# A nanobody against a DUF3846 protein

The target is a DUF3846 domain-containing protein from Eubacteriales bacteria. Its site combines exposed strand backbone, a hydrophobic patch and several glutamates. All structures and binding outcomes described here come from computational prediction, not measurement.

Target sequence: MRVLIIEPRKCPHVAEIDGSLKSMQEIVGGHIEAICPFADKVAIVCDEESKLKSDTEWNRLIPECNDVIKGTFFICGVDGAEFTDLSPELAEKYRNYFRYPPIRIDENGSIHVID

Starting nanobody: QVQLVESGGGSVQAGGSLRLSCAASGKTFSVRTYGWFRQAPGKEREGVAALLTIGGGTYYADSVKGRFTVSLDNAKNTVYLQMNSLKPEDTALYYCAASTSRFLGLIIIQLFDYWGQGTQVTVSA

Co-folded model of the target and the binder:
Amino acid sequence: MRVLIIEPRKCPHVAEIDGSLKSMQEIVGGHIEAICPFADKVAIVCDEESKLKSDTEWNRLIPECNDVIKGTFFICGVDGAEFTDLSPELAEKYRNYFRYPPIRIDENGSIHVID
Amino acid sequence: QVQLVESGGGSVQAGGSLRLSCAASGKTFSVRTYGWFRQAPGKEREGVAALLTIGGGTYYADSVKGRFTVSLDNAKNTVYLQMNSLKPEDTALYYCAASTSRFLGLIIIQLFDYWGQGTQVTVSA
Repeated sequence: MRVLIIEPRKCPHVAEIDGSLKSMQEIVGGHIEAICPFADKVAIVCDEESKLKSDTEWNRLIPECNDVIKGTFFICGVDGAEFTDLSPELAEKYRNYFRYPPIRIDENGSIHVID
Repeated sequence: QVQLVESGGGSVQAGGSLRLSCAASGKTFSVRTYGWFRQAPGKEREGVAALLTIGGGTYYADSVKGRFTVSLDNAKNTVYLQMNSLKPEDTALYYCAASTSRFLGLIIIQLFDYWGQGTQVTVSA
């Protein structure tokens, strides 16, 4: 399954993963949370417990759902009740969308670029 | 490690109601999401409803929103699907599923670890 992996402080990269629950849990480093914040048929897959972990880095802001993601996450396609390959077109779109340096939101809601 | 047994399926005329039950046993403390799926003859399995075990959030497919209600009785470890205003297109084999993962907005087959054997729902015109 083709996905876009977004790690803290790194440019997004395309990868081929096996679509098993175990494989997805290994990538995100925990239990899975999956959201659809965009109009495209894609999902963000992340660690549901990452915000409870003090040693996990803040990664990216998702303004569309008023959320900030902590730790590694990935984007895949969605078709009905299945995760699917991320199309090359959508992979390029979200690679560019998440390309900017990592950001941090402080206690007052101010946005900071960490690099 | 989690076993799921569905019941409450049957035949009903359009506009009628049914309540499905899913009895969960085993290591149910590890379940973060319960889900209901359905599969009509000749069609792919589709997500119907999901419920978070902590926080109690629910999600419904657009085709059933406002007509179906998912709920959990923690004391009995039983998940319910109340189906009102049933239509012939609701005819399917209904599956209960359980996941150790938490998710919102999507009911995805690959996220569910444990599955029941299904209960048939038939809605006559």

Residues are numbered sequentially along each chain, not by an antibody scheme. At the start, the binder's CDR3 loop forms backbone hydrogen bonds with target Ile32, Ala34 and Ala81 and lays side chains against target Cys36 and Phe83. From CDR1, Arg32 forms a salt bridge with target Glu48. Each round edits the current lead, the best design so far, and is judged against it.

## The hydrophobic patch around target Phe83

Round 1 changes binder Thr100 to His, Leu104 to Phe and Ile108 to Tyr. With these in place, predicted binding is far worse. The model cannot place the variant reliably, so its contacts are unknown. Ile108 normally rests against target Ala81, Glu82 and Phe83, where a tyrosine ring may be too bulky.

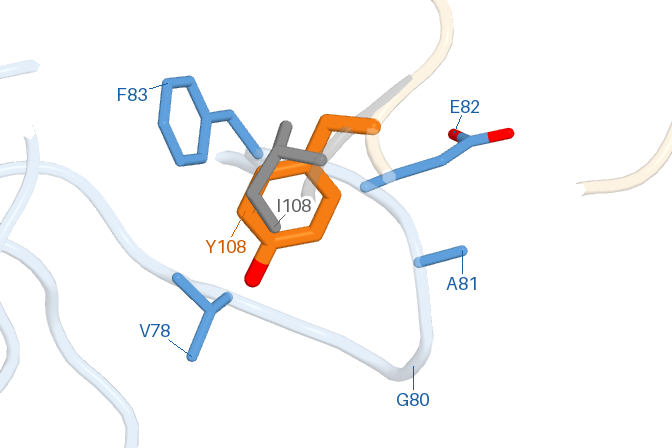
Ile108 to Tyr near target Ala81, Glu82 and Phe83, with the old side chain gray, the new one orange and target residues blue. The close-ups each come from a single predicted structure, whose polar contacts are dashed; a bond that most other predictions lack is treated as absent in the text.

Round 2 changes Ser101 to Ala and Ile108 to Lys. The bottom line is much poorer predicted binding, with no dependable pose. Alanine removes a hydroxyl beside target Ile32, while lysine brings a charge toward target Phe83 that could be costly to bury.

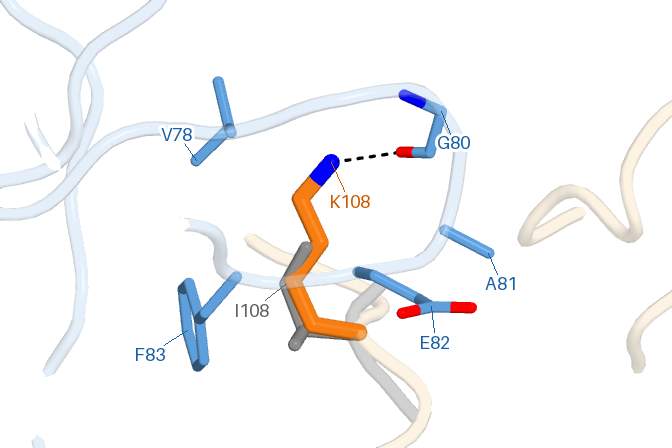
Ile108 to Lys beside target Ala81, Glu82 and Phe83.

Round 3 changes Ser101 to Asn and Leu106 to Phe. Computed affinity declines, and the pose becomes uncertain. In the current lead, these positions touch target Ile32 and Cys36 respectively. A rigid ring may fit less easily than leucine, though either edit could be responsible.

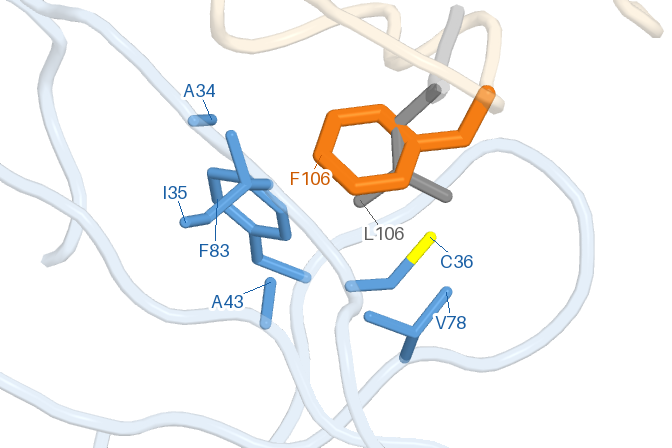
Leu106 to Phe near target Ala34, Cys36 and Val78.

Round 4 changes Ile107 to Asp and Ile109 to Tyr. This variant is expected to bind far worse and finds no settled position. Ile107 only grazes target Ala81, whereas Ile109 lies against it and bonds to its backbone. Added negative charge may suit this acidic site poorly, and tyrosine could disturb the backbone pairing.

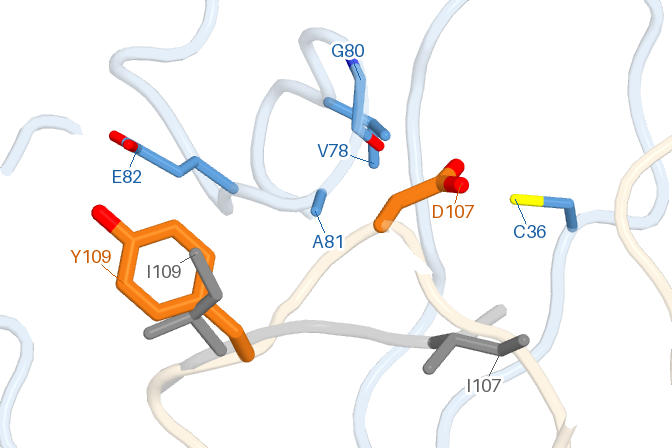
Ile107 to Asp and Ile109 to Tyr, overlaid on the earlier design's pose near target Gly80, Ala81 and Glu82.

Round 5 changes Ile109 to Phe and Leu111 to Asn. The result is much poorer modelled binding, without a trustworthy pose. Leu111 spans target Ile32 and Phe83, a nonpolar surface that offers asparagine's amide little in return for shedding water. The ring beside target Ala81 may also contribute.

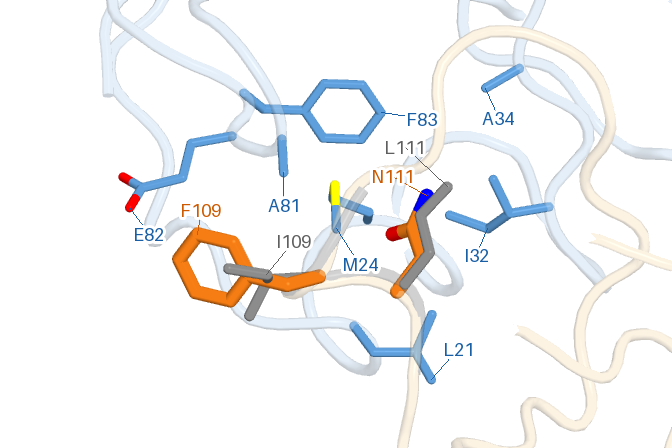
Leu111 to Asn and Ile109 to Phe, overlaid on the earlier design's pose near target Ile32, Ala81 and Phe83.

## The target strand and neighboring Glu48

Round 6 changes Arg102 to Ile and Leu106 to Tyr. Predicted affinity falls far below the current lead, still the starting design, and the placement is unresolved. Isoleucine cannot reproduce arginine's salt bridge with target Glu33, and tyrosine may crowd target Cys36.

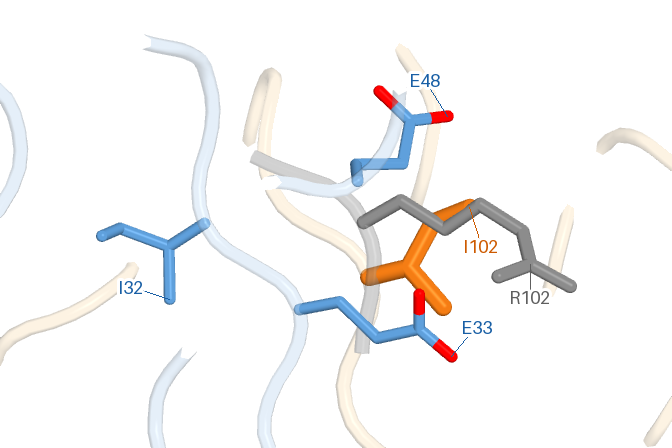
Arg102 to Ile beside target Ile32, Glu33 and Glu48.

Round 7 changes Arg102 to Ser and Phe103 to Met. With both in place, the nanobody is predicted to bind far better and becomes the current lead. Serine gives up the salt bridge with target Glu33 but keeps the backbone bond to Ile32, adds another to Ala34 and hydrogen bonds to Glu48. A small polar side chain plausibly lets the loop pair more closely with the strand. Met103, like phenylalanine, only brushes the target, although its contribution cannot be separated. Binder Ile109 loses its packing against target Ala81.

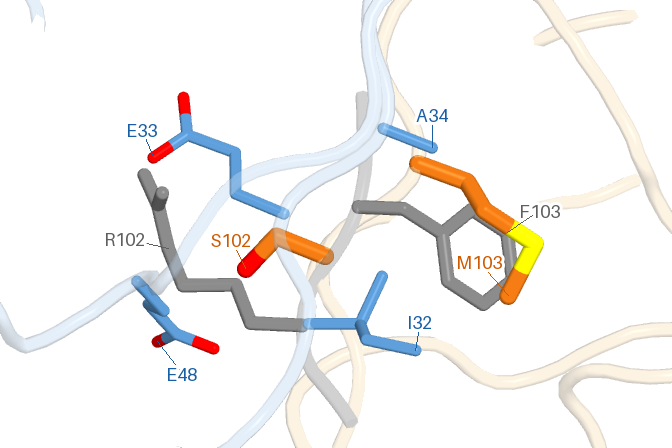
Arg102 to Ser and Phe103 to Met beside target Ile32, Glu33, Ala34 and Glu48.

Round 8 changes binder Arg32 to Tyr and Leu106 to Trp. The outcome is much poorer predicted binding, with no reliable pose. Tyrosine cannot maintain the salt bridge with target Glu48, and tryptophan probably overfills leucine's place against target Ala34 and Cys36.

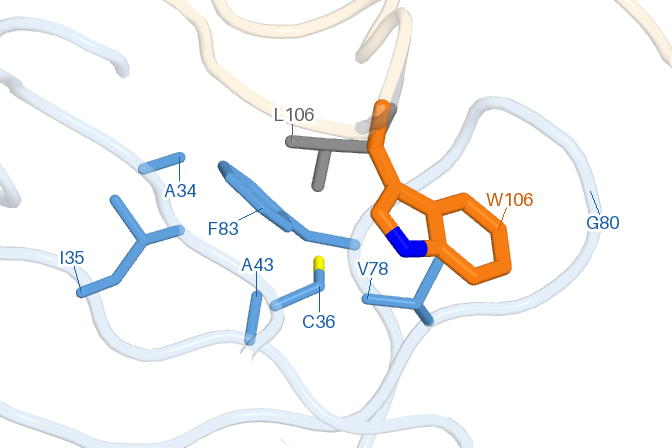
Leu106 to Trp near target Ala34, Cys36, Val78 and Phe83.

Round 9 changes Ser101 to Asn and Leu104 to Tyr. Computed affinity improves, and both edits carry forward. Asn101 stays against target Ile32 while adding hydrogen bonds to its backbone and to target Gln25. Tyr104 preserves leucine's packing on target Glu33 and Ile35 and its backbone bond to Ala34. Elsewhere, binder Arg32 gains a salt bridge with target Glu49, and Ser102 trades packing on target Glu33 for a backbone hydrogen bond to Glu48.

The longer reach of the amide is an attractive explanation. Asn101 also appears in round 3, so that decline may reflect Phe106 or the different neighboring residues.

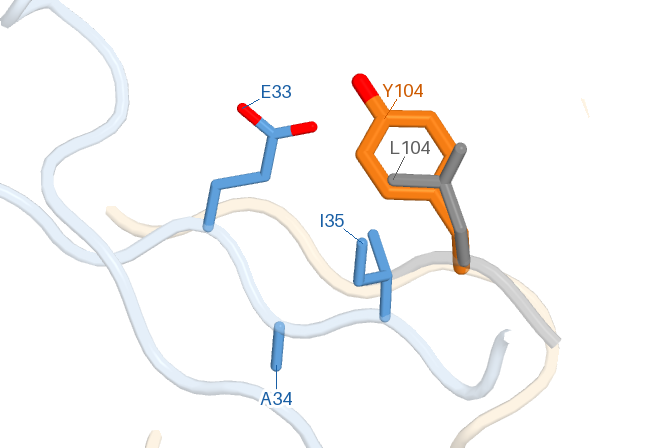
Leu104 to Tyr along target Glu33, Ala34 and Ile35.

## Nonpolar contacts from target Cys36 to Leu21

Round 10 changes Tyr104 to Lys, Leu106 to Ala and Leu111 to Phe. The nanobody is expected to bind far worse, and its position is uncertain. Lysine removes the ring lying on target Ile35, and alanine is probably too short to cover target Ala34, Cys36 and Val78. Phenylalanine may be too large between target Ile32 and Phe83.

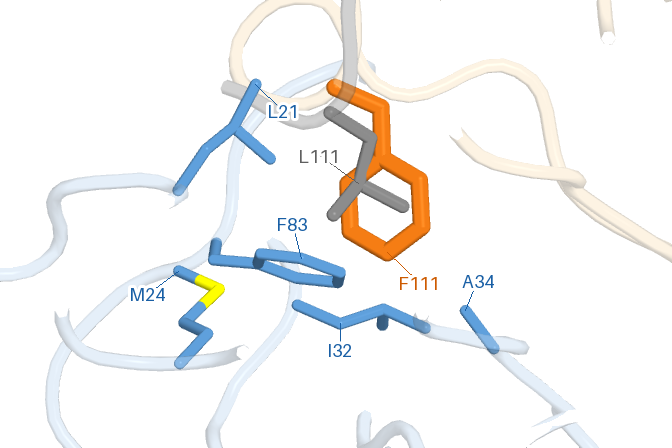
Leu111 to Phe among target Leu21, Met24, Ile32 and Phe83.

Round 11 changes binder Arg32 to Gly and Leu106 to Ile. The net effect is poorer predicted binding. Glycine has no lasting target contact, forfeiting the salt bridges with Glu48 and Glu49. Isoleucine retains target Cys36 but loses Ala34 and Val78, suggesting that side-chain branching matters here as well as hydrophobicity.

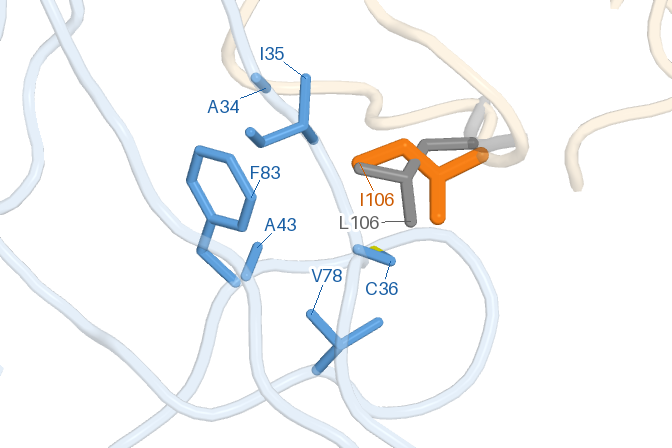
Leu106 to Ile near target Ala34, Cys36 and Val78.

Round 12 changes Val31 to Thr, Ile109 to Val and Asp113 to Glu. Modelled affinity rises, making this the current lead. Val109 keeps the backbone bond to target Ala81 and restores packing there. Glu113, one methylene longer than aspartate, rests against target Leu21, which was previously only skimmed. Binder position 31 has no steady target contact before or after, so the other two edits seem likelier contributors.

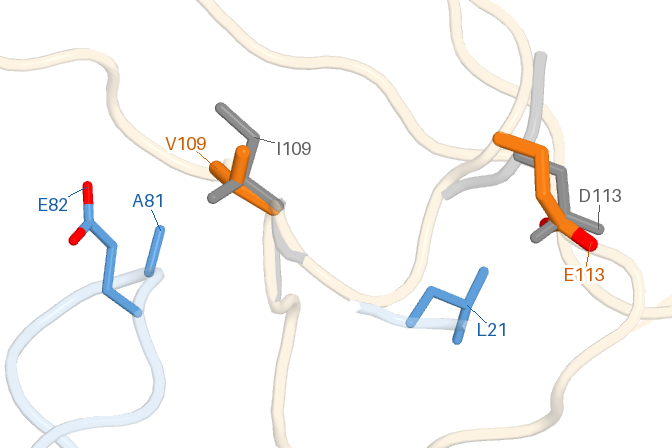
Ile109 to Val and Asp113 to Glu with target Leu21, Ala81 and Glu82.

## The hydrogen bonds around target Ile32

Round 13 changes Thr100 to Pro and Asn101 to Leu. With these edits, predicted binding is far worse and no clear pose emerges. Leucine's side chain cannot replace asparagine's hydrogen bonds to target Gln25 and Ile32. Thr100 makes only glancing contacts, but proline could distort the loop's approach.

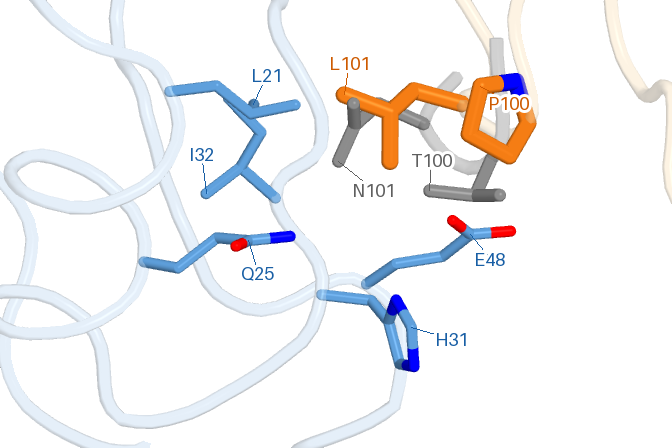
Thr100 to Pro and Asn101 to Leu near target Gln25, His31 and Ile32.

Round 14 changes Ser102 to Arg and Leu106 to Pro. The bottom line is poorer computed binding. Arginine keeps both backbone bonds to the strand and exchanges serine's hydrogen bonds with target Glu48 for packing and a salt bridge. Proline retains target Ala34 and Cys36 but loses Ile35, while binder Gln110 stops packing against target Phe83. The added charge pair apparently does not repay these losses.

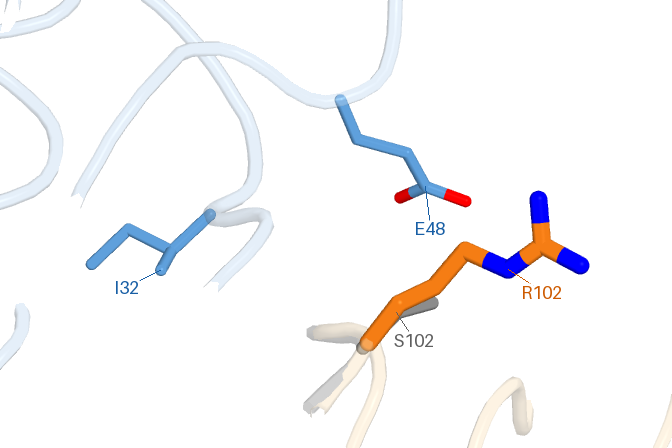
Ser102 to Arg beside target Ile32 and Glu48.

Round 15 changes Thr100 to Ile, Ser102 to Asp and Val109 to Arg. Predicted affinity drops below the current lead. Ile100 gains packing on target His31, Arg109 swaps packing on target Ala81 for a salt bridge with Glu82, and binder Gln110 adds a hydrogen bond to that glutamate. Backbone pairing survives, but Asp102 sits close to target Glu33 and Glu48, where repulsion plausibly outweighs the gains.

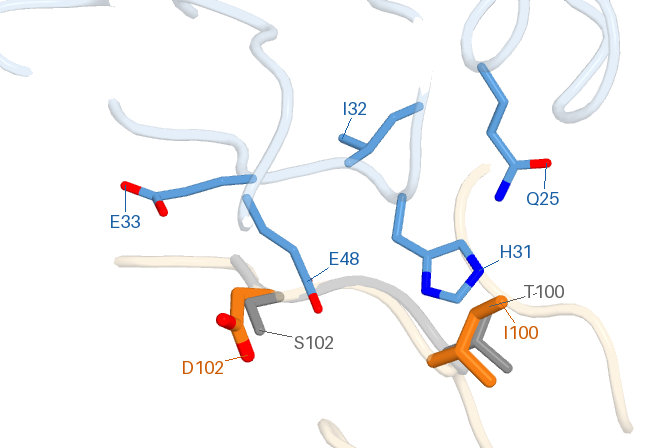
Ser102 to Asp and Thr100 to Ile near target His31, Glu33 and Glu48.

Round 16 changes Ser102 to His and Met103 to Tyr. This variant is expected to bind far worse and cannot be positioned with confidence. Histidine may not fit where serine bonds to target Glu48. Met103 scarcely meets target Ala34, so its contacts say little about tyrosine's effect.

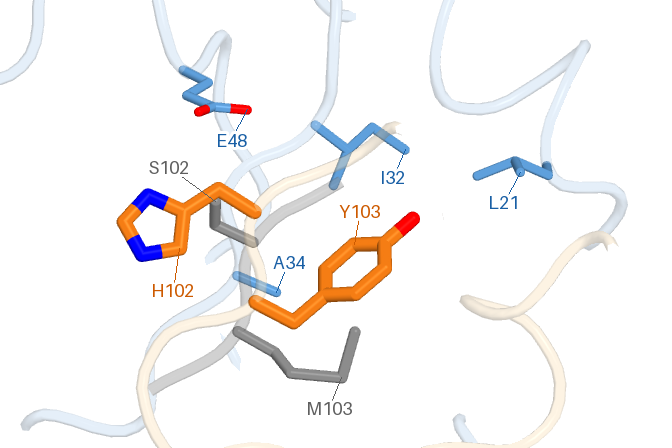
Ser102 to His and Met103 to Tyr near target Ile32, Ala34 and Glu48.

Round 17 changes Asn101 to Leu, Tyr104 to Phe and Ile108 to Gly. The result is much poorer predicted binding, with an unresolved pose. Leucine again removes the amide facing target Gln25, and glycine leaves no side chain to cover target Ala81, Glu82 and Phe83. Losing only a hydroxyl at binder position 104 seems the mildest change, though it is not tested alone.

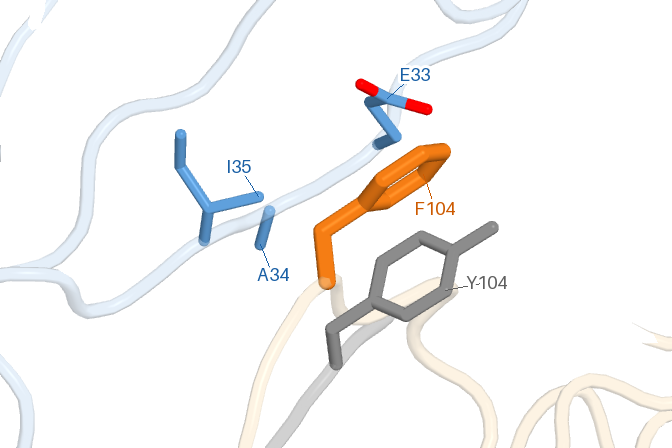
Tyr104 to Phe along target Glu33, Ala34 and Ile35.

## The interface as a whole

The best design is the one from round 12, with a confidently modelled interface and far better predicted binding than the start. It carries Val31 to Thr, Ser101 to Asn, Arg102 to Ser, Phe103 to Met, Leu104 to Tyr, Ile109 to Val and Asp113 to Glu.

Final nanobody: QVQLVESGGGSVQAGGSLRLSCAASGKTFSTRTYGWFRQAPGKEREGVAALLTIGGGTYYADSVKGRFTVSLDNAKNTVYLQMNSLKPEDTALYYCAASTNSMYGLIIVQLFEYWGQGTQVTVSA

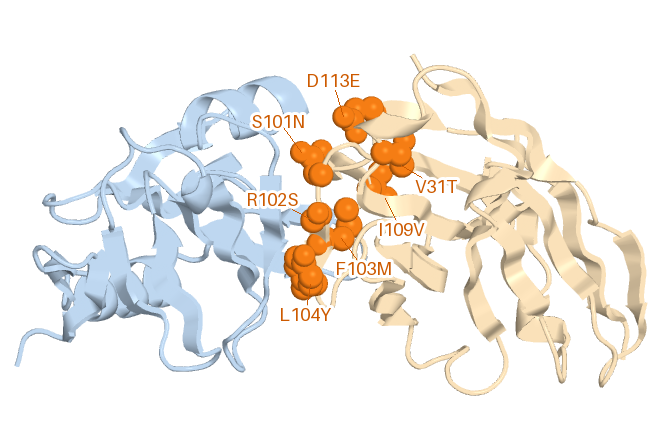
The final complex, with the target pale blue, the binder pale orange and side chains that differ from the start as orange spheres.

Because every round combines edits, preferences at single positions remain inferences. The predictions favor a CDR3 whose backbone pairs with target Ile32, Ala34 and Ala81 through binder positions 102, 104 and 109. Along the strand, they favor a hydrogen-bonding amide at 101, a small neutral hydroxyl at 102 and a side chain such as tyrosine at 104 to cover target Ile35. Aliphatic Leu106, Ile108, Val109 and Leu111 supply the binder's hydrophobic fit, supported by Gln110 at target Phe83 and Glu113 at target Leu21. Binder Arg32 provides a positive partner for target Glu48.

The predictions disfavor designs that put bulk or negative charge at binder position 102, remove Arg32 or the amide of Asn101, or alter the size, shape or polarity of Leu106, Ile108 and Leu111. Despite this site's acidity, they appear to favor close backbone pairing and well-fitted side chains over additional salt bridges.